Student: The target is CdiI immunity protein domain-containing protein, from Alphaproteobacteria: MDDLAFALTRFLSGEGTSLATANSLEVLLDAAYPEDETVQDVVVDLASYRPGGGEFLFDTPEMQRRLSRLQTYLKTKS

The starting minibinder is: GIIINVTQSPNFVIVRIFITDDDDDDDDEPPALIVVYRRERGSSGVTVIANRDNGNTAAVEFVDGILTITAEVFDPDDGKYVTVTIQIPQ

Predicted structure:
Amino acid sequence: MDDLAFALTRFLSGEGTSLATANSLEVLLDAAYPEDETVQDVVVDLASYRPGGGEFLFDTPEMQRRLSRLQTYLKTKS
Amino acid sequence: GIIINVTQSPNFVIVRIFITDDDDDDDDEPPALIVVYRRERGSSGVTVIANRDNGNTAAVEFVDGILTITAEVFDPDDGKYVTVTIQIPQ
């Protein structure tokens, strides 16, 4: 399992949802799909993520929903 | 105080600006400002995510290989806006 797939799976399972993991996903997604606008929009979503949420910020369940949709998108792409 | 977190990747820079009290480091507070710059989009690639109730703002310029972010962020302890300038070589 590559680093992107691992981090994504851990985030969706709830086992790795820290800001540090989100920042790693930002970099991994950008490196893997630098010209995919759908993926790049999720990178911006990750920038708006904080565990527990906040004003103008996604909480963990919302970010998990967005990353689940991204995972499905990536599977149809391959 | 002011804490600045920078995340860089081939296509983006994300800058998070936090305003903290002198007393301690309070991780409960969200960032006062988040700036996302997508390098290949120029000025149209700038997204500013701010606490809108405070009116925080940022301007972003890329000149001679240096990304300059000029932010005005509200410091609730002082009741004033603070100007923060961040320069990130590319």

Tutor: All structures and binding outcomes here are predicted, not measured.

Student: The first round tries I14M/I49T on the binder. Its I14 rests against target E26 and A47, while I49 grazes target S48 and F56. What happens?

Tutor: A predicted loss, with no reliable binding arrangement. Branched isoleucine may fit beside A47 better than flexible methionine, but either replacement could be responsible. The starting design remains the parent.

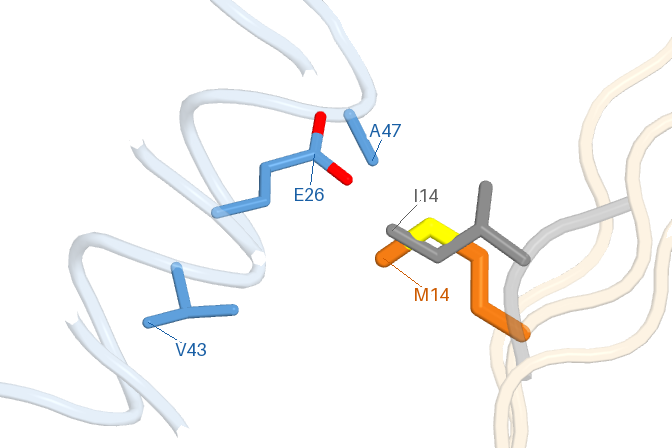
I14M near target E26, V43 and A47, with the old side chain gray, the new one orange and target residues blue. In every panel, a dashed line is a polar contact in that particular model; the text goes by what most predictions agree on, which may be fewer bonds.

Student: What about S9K/R52L? Binder S9 touches target V27 and hydrogen-bonds to D30; R52 has no consistent partner.

Tutor: It is inferior by the score, and its placement is uncertain. Lysine could pair with aspartate, but may be too long for a site where serine reaches D30.

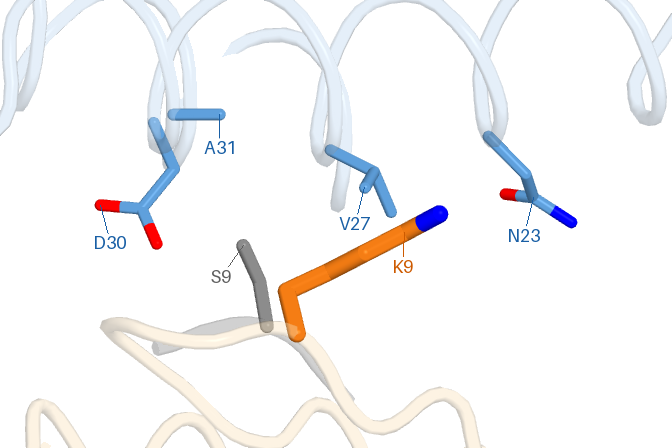
S9K, laid onto the parent's pose, near target V27 and D30.

Student: S9T/I14R changes that serine and the isoleucine beside target E26 and A47.

Tutor: The modelled interaction gets weaker, with no dependable pose. Threonine keeps the hydroxyl, so I suspect the long, charged arginine, though the two aren't tested separately.

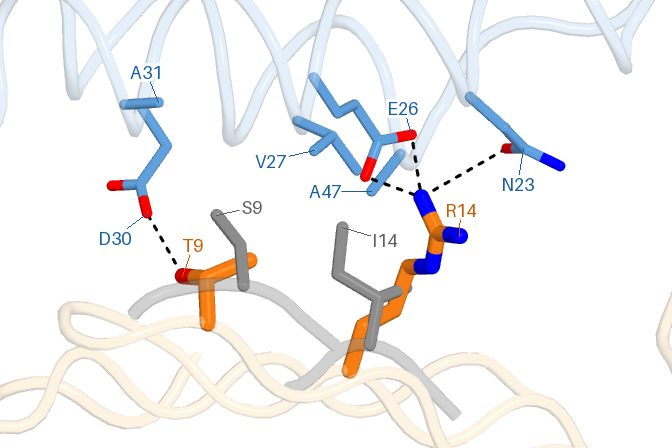
S9T/I14R near target E26, V27, D30 and A47.

Student: And I14S/V36Y? Besides that isoleucine, it replaces binder V36, which brushes target V44 and A47.

Tutor: It is computed to be unfavorable, again without a settled position. Serine offers little nonpolar surface, and tyrosine may crowd the target's helix.

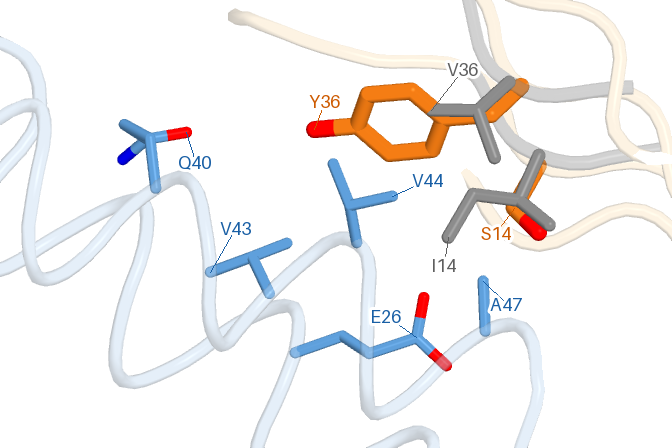
I14S/V36Y near target E26, V44 and A47.

Student: Next is F12R/R16Q. Binder F12 lies against target E26, V27, D30 and V43. R16 hydrogen-bonds to target N23 and forms a salt bridge with E26.

Tutor: The score is about level, so the parent stays. In a different pose, R12 forms salt bridges with target E26 and D30, hydrogen-bonds to Q40 and touches V43, while Q16 only skims F56. One arginine may make up for the other on this acidic surface.

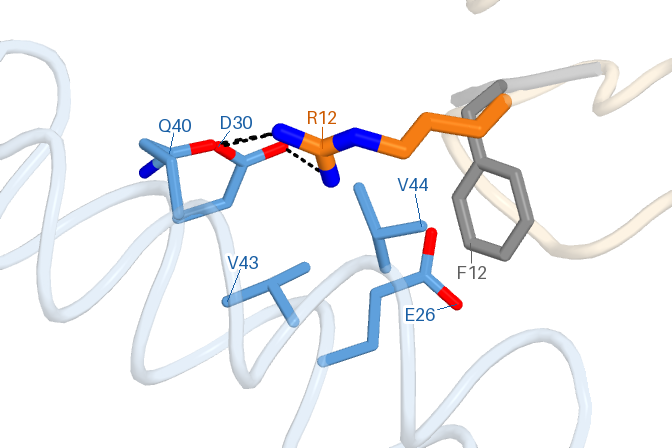
F12R near target E26, D30, Q40 and V43, with the parent laid onto the new pose.

Student: In T7Q/R52E, the binder's threonine lightly touches target N23, E26 and V27, and its arginine has no steady contact.

Tutor: This is a predicted loss, with no trustworthy pose. Glutamine may be too long here, or the added negative charge may suit an acidic target poorly.

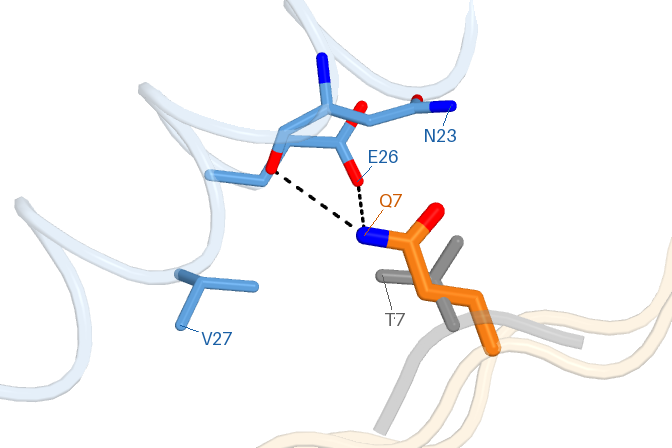
T7Q near target N23, E26 and V27.

Student: How does E29L/I49L fare? Binder E29 grazes target R50, and I49 grazes S48 and F56.

Tutor: Predicted binding is essentially unchanged, and neither replacement is kept. Both leucines make the same faint contacts as before, suggesting these side chains contribute little.

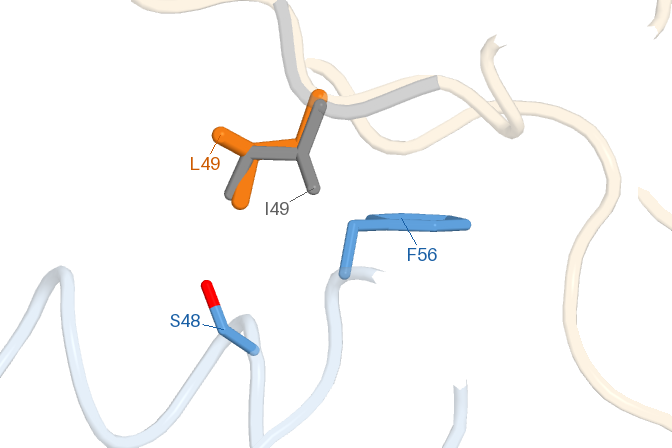
I49L near target S48 and F56.

Student: Then N11H/D27S. Binder N11 sits against target D30, hydrogen-bonding through side chain and backbone. Binder D27 has a backbone hydrogen bond to target R50.

Tutor: It ties with the parent, which stays. H11 preserves the D30 bonds and adds contact with target P34, but S27 hardly reaches R50. Histidine seems an adequate hydrogen-bonding substitute.

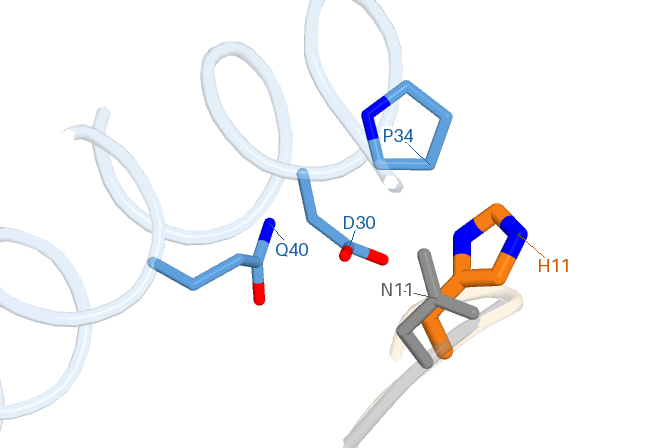
N11H near target D30, P34 and Q40.

Student: R16N/I34Y replaces the arginine bonded to target N23 and E26, and an isoleucine resting on target A47.

Tutor: The modelled interaction is about as strong, so neither is adopted. The pose shifts: Y34 meets target L19 and R50 and hydrogen-bonds to N23 and E26, apparently taking over from arginine, while N16 just brushes N23. Binder I14 trades A47 for N23, and binder D27 and D28 lose their backbone bonds to R50.

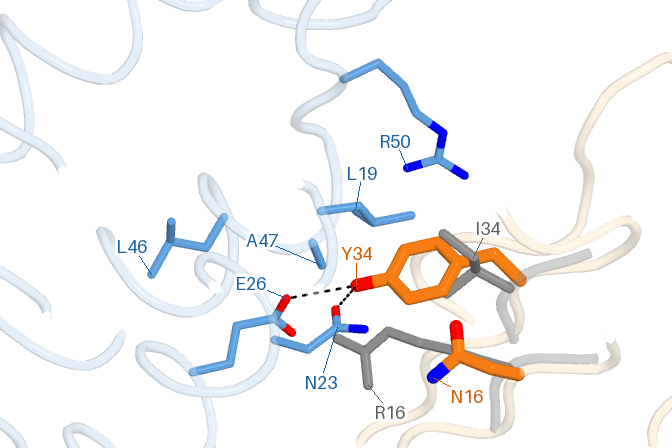
R16N/I34Y near target L19, N23, E26 and R50, with the parent laid onto the new pose.

Student: What of R16Q/R38H? Alongside that same R16, it changes binder R38, which pairs with target E37 and leans on Q40.

Tutor: A large predicted loss, with no credible pose. Both salt bridges are given up, and this time there is probably nothing to compensate.

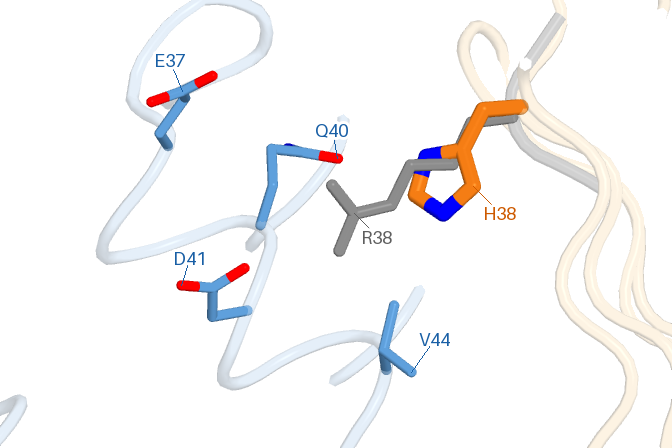
R38H near target E37, Q40 and D41.

Student: Now T7V/S9T. Binder T7 skims target N23, E26 and V27; S9 touches V27 and bonds to D30.

Tutor: It is far superior by the score and becomes the parent. V7 settles against target N23. T9 keeps the serine's contacts and also reaches E26. Binder R16 gains a bond to the target's L46 backbone, though binder D27 loses its backbone bond to R50. Compact, branched residues favor strands and may seat this one better. Since S9T also appears in the earlier loss with I14R, the credit belongs to the pair.

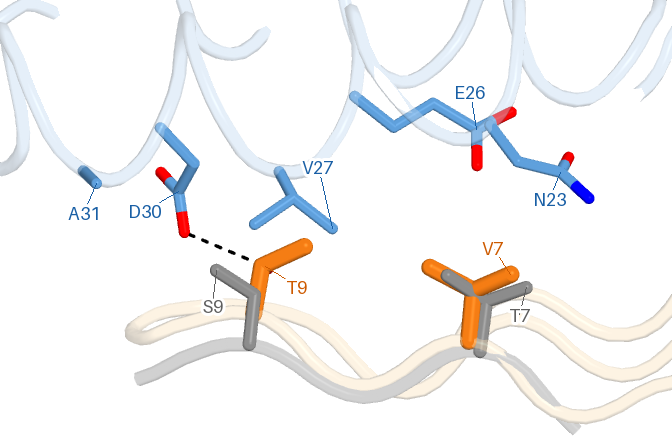
T7V/S9T near target N23, E26, V27 and D30.

Student: From there, T9V/F12H. Binder T9 holds that hydrogen bond to target D30, and F12 now lies against D30, Q40, V43 and V44.

Tutor: The modelled interaction gets much weaker, and no pose is convincing. Valine has threonine's shape without its hydroxyl, and histidine is a more polar neighbor for the target's valines. Either could matter.

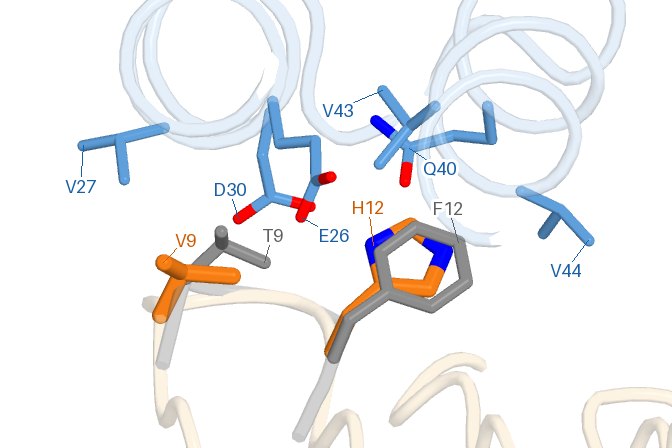
T9V/F12H near target V27, D30, V43 and V44.

Student: And V7F/R41H? Binder V7 rests on target N23, while R41 now barely reaches E37.

Tutor: It is computed to be strongly unfavorable. F7 touches target L57 instead, H41 finds no regular partner, and binder T9, P10 and N11 each lose contact with part of the target. The ring may be too bulky for valine's place.

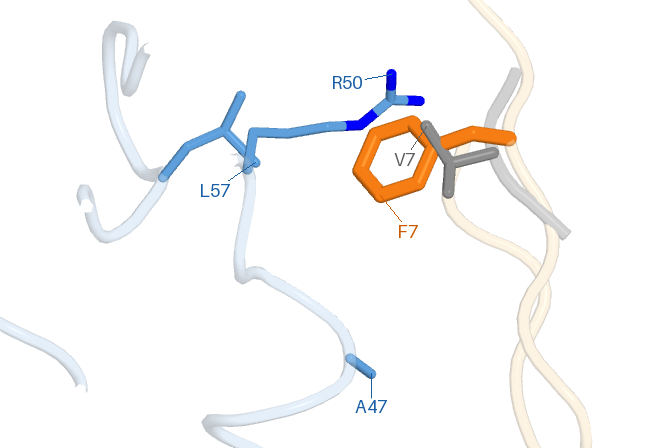
V7F near target A47, R50 and L57, with the parent laid onto the new pose.

Student: T9H/E29Q replaces the threonine against target E26, V27 and D30, and the glutamate grazing target R50.

Tutor: Another large predicted loss, with the placement unresolved. Position 29 has already accepted leucine, so the likelier cause is a ring where a small hydroxyl residue fits.

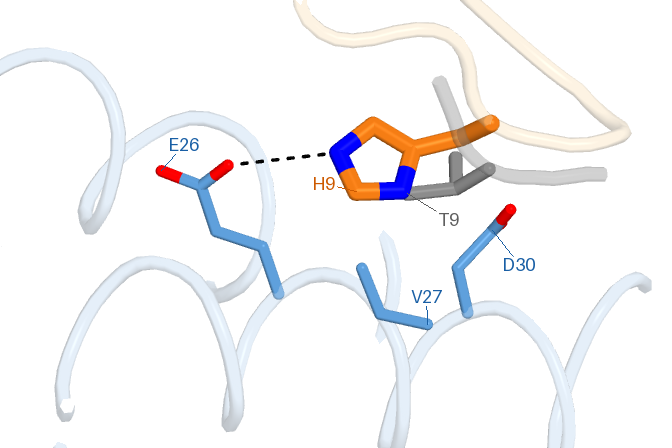
T9H near target E26, V27 and D30.

Student: What does P30I/N51G do? In the binder's loops, P30 lies against target R50 and N51 brushes target E55.

Tutor: It brings a predicted gain, making a new parent. I30 still meets R50, and G51 has no stable contact. Binder I34, I49 and D53 now rest on target A47, S48 and F56 respectively, though R16 loses its L46 bond. More flexible loops may let the binder settle, but neither replacement can claim that alone.

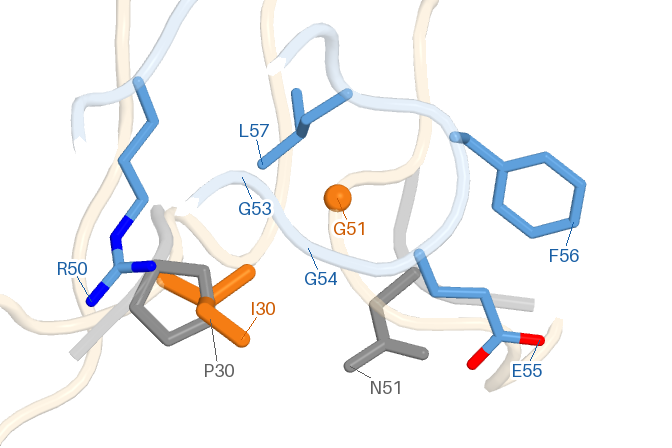
P30I/N51G near target R50, E55 and F56.

Student: Next, D26L alone. This binder aspartate has no lasting contact with the target.

Tutor: It is computed to be favorable and is carried forward. L26 only grazes target L19, but binder N5 bonds to target N23, R16 regains the L46 backbone, and D27 meets S18. Binder D53 also no longer sits close to the like-charged target E55. Trimming charge from an acidic loop may help against an acidic target; leucine's own contact explains little.

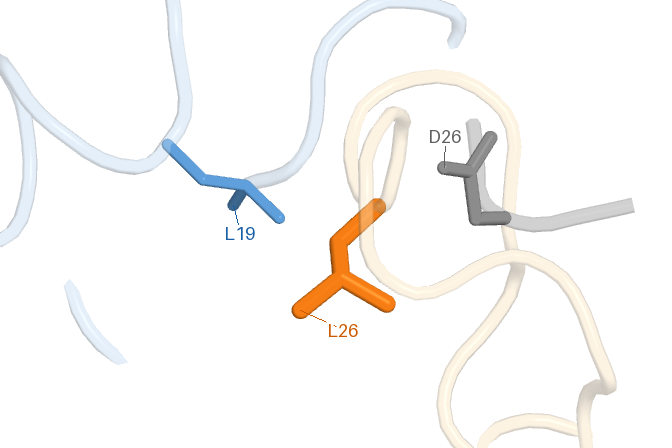
D26L near target L19, with the parent laid onto the new pose.

Student: How about D28N/V48I? Binder D28 skims target R50, and V48 has no regular contact.

Tutor: The prediction hardly moves, and the parent stays. The new residues behave like the old, while binder N5 loses its bond and D53 again approaches target E55. Removing an acid evidently doesn't guarantee a gain.

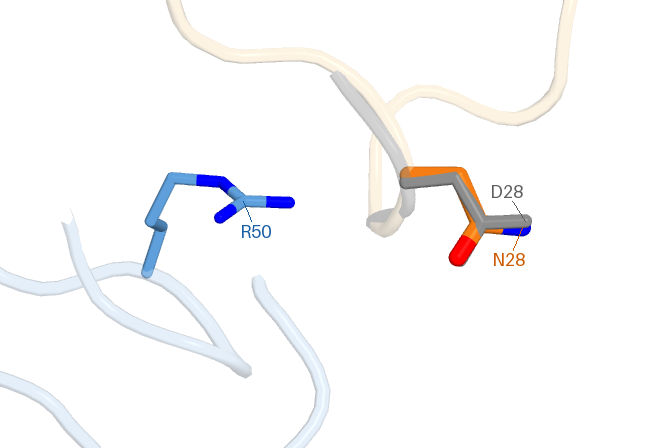
D28N near target R50.

Student: And P10N/R16Q? Binder P10 rests on target D30 and A31. R16 bonds to target N23, E26 and the backbone of L46 and A47.

Tutor: It is inferior by the score. N10 makes a backbone hydrogen bond to D30, but Q16 merely brushes target L19 and A47, and binder I34 leaves A47. Shorter, neutral glutamine probably can't sustain arginine's network, though losing proline may contribute.

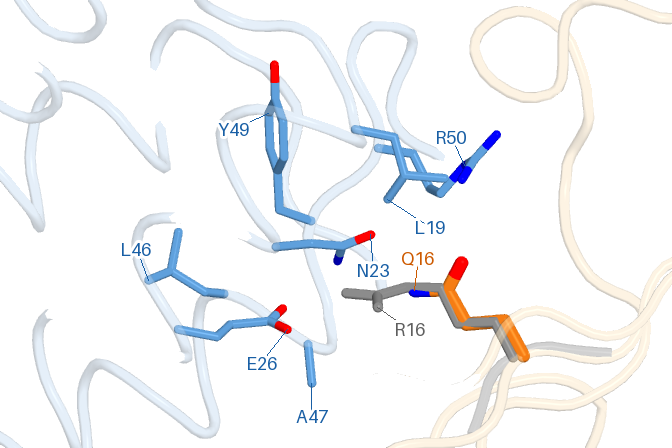
R16Q near target N23, E26, L46 and A47.

Student: Which design is best overall?

Tutor: The one carrying T7V/S9T/D26L/P30I/N51G, far superior to the start by the score, with a confidently predicted interface: GIIINVVQTPNFVIVRIFITDDDDDLDDEIPALIVVYRRERGSSGVTVIAGRDNGNTAAVEFVDGILTITAEVFDPDDGKYVTVTIQIPQ

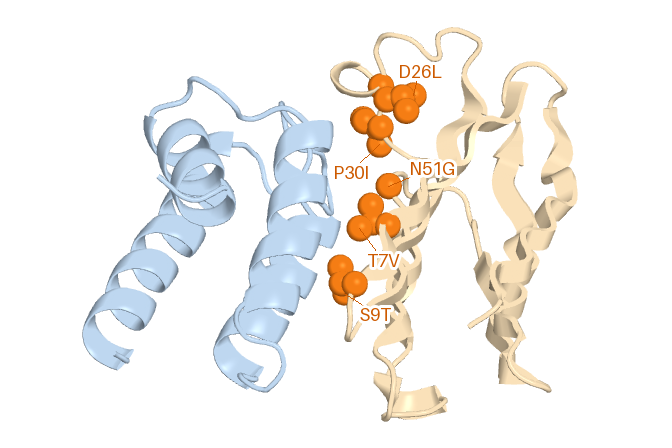
The whole final complex, with the target pale blue, the binder pale orange and side chains that differ from the start as orange spheres.

Student: So what does this target want from a binder?

Tutor: The predictions favor strands laid against its helices, with compact side chains at binder positions 7 and 9: valine against target N23, and threonine touching V27 while hydrogen-bonding to D30. Position 11 suits a hydrogen-bonding partner for D30, either asparagine or histidine. Nonpolar F12 covers target V43 and V44, while I14 and I34 cover A47.

They also favor arginines facing the target's acids: binder R16 at E26, and R38 and R41 near D41 and E37. Losing R16 is tolerated only when another residue takes over E26. In the binder's loops, leucine beats aspartate at 26, and I30 and G51 help as a pair.

Avoid long or bulky residues at 7 and 9, dropping the hydroxyl at 9, replacing I14, or removing arginines without compensation. Those cautions come from paired replacements, so each is an inference.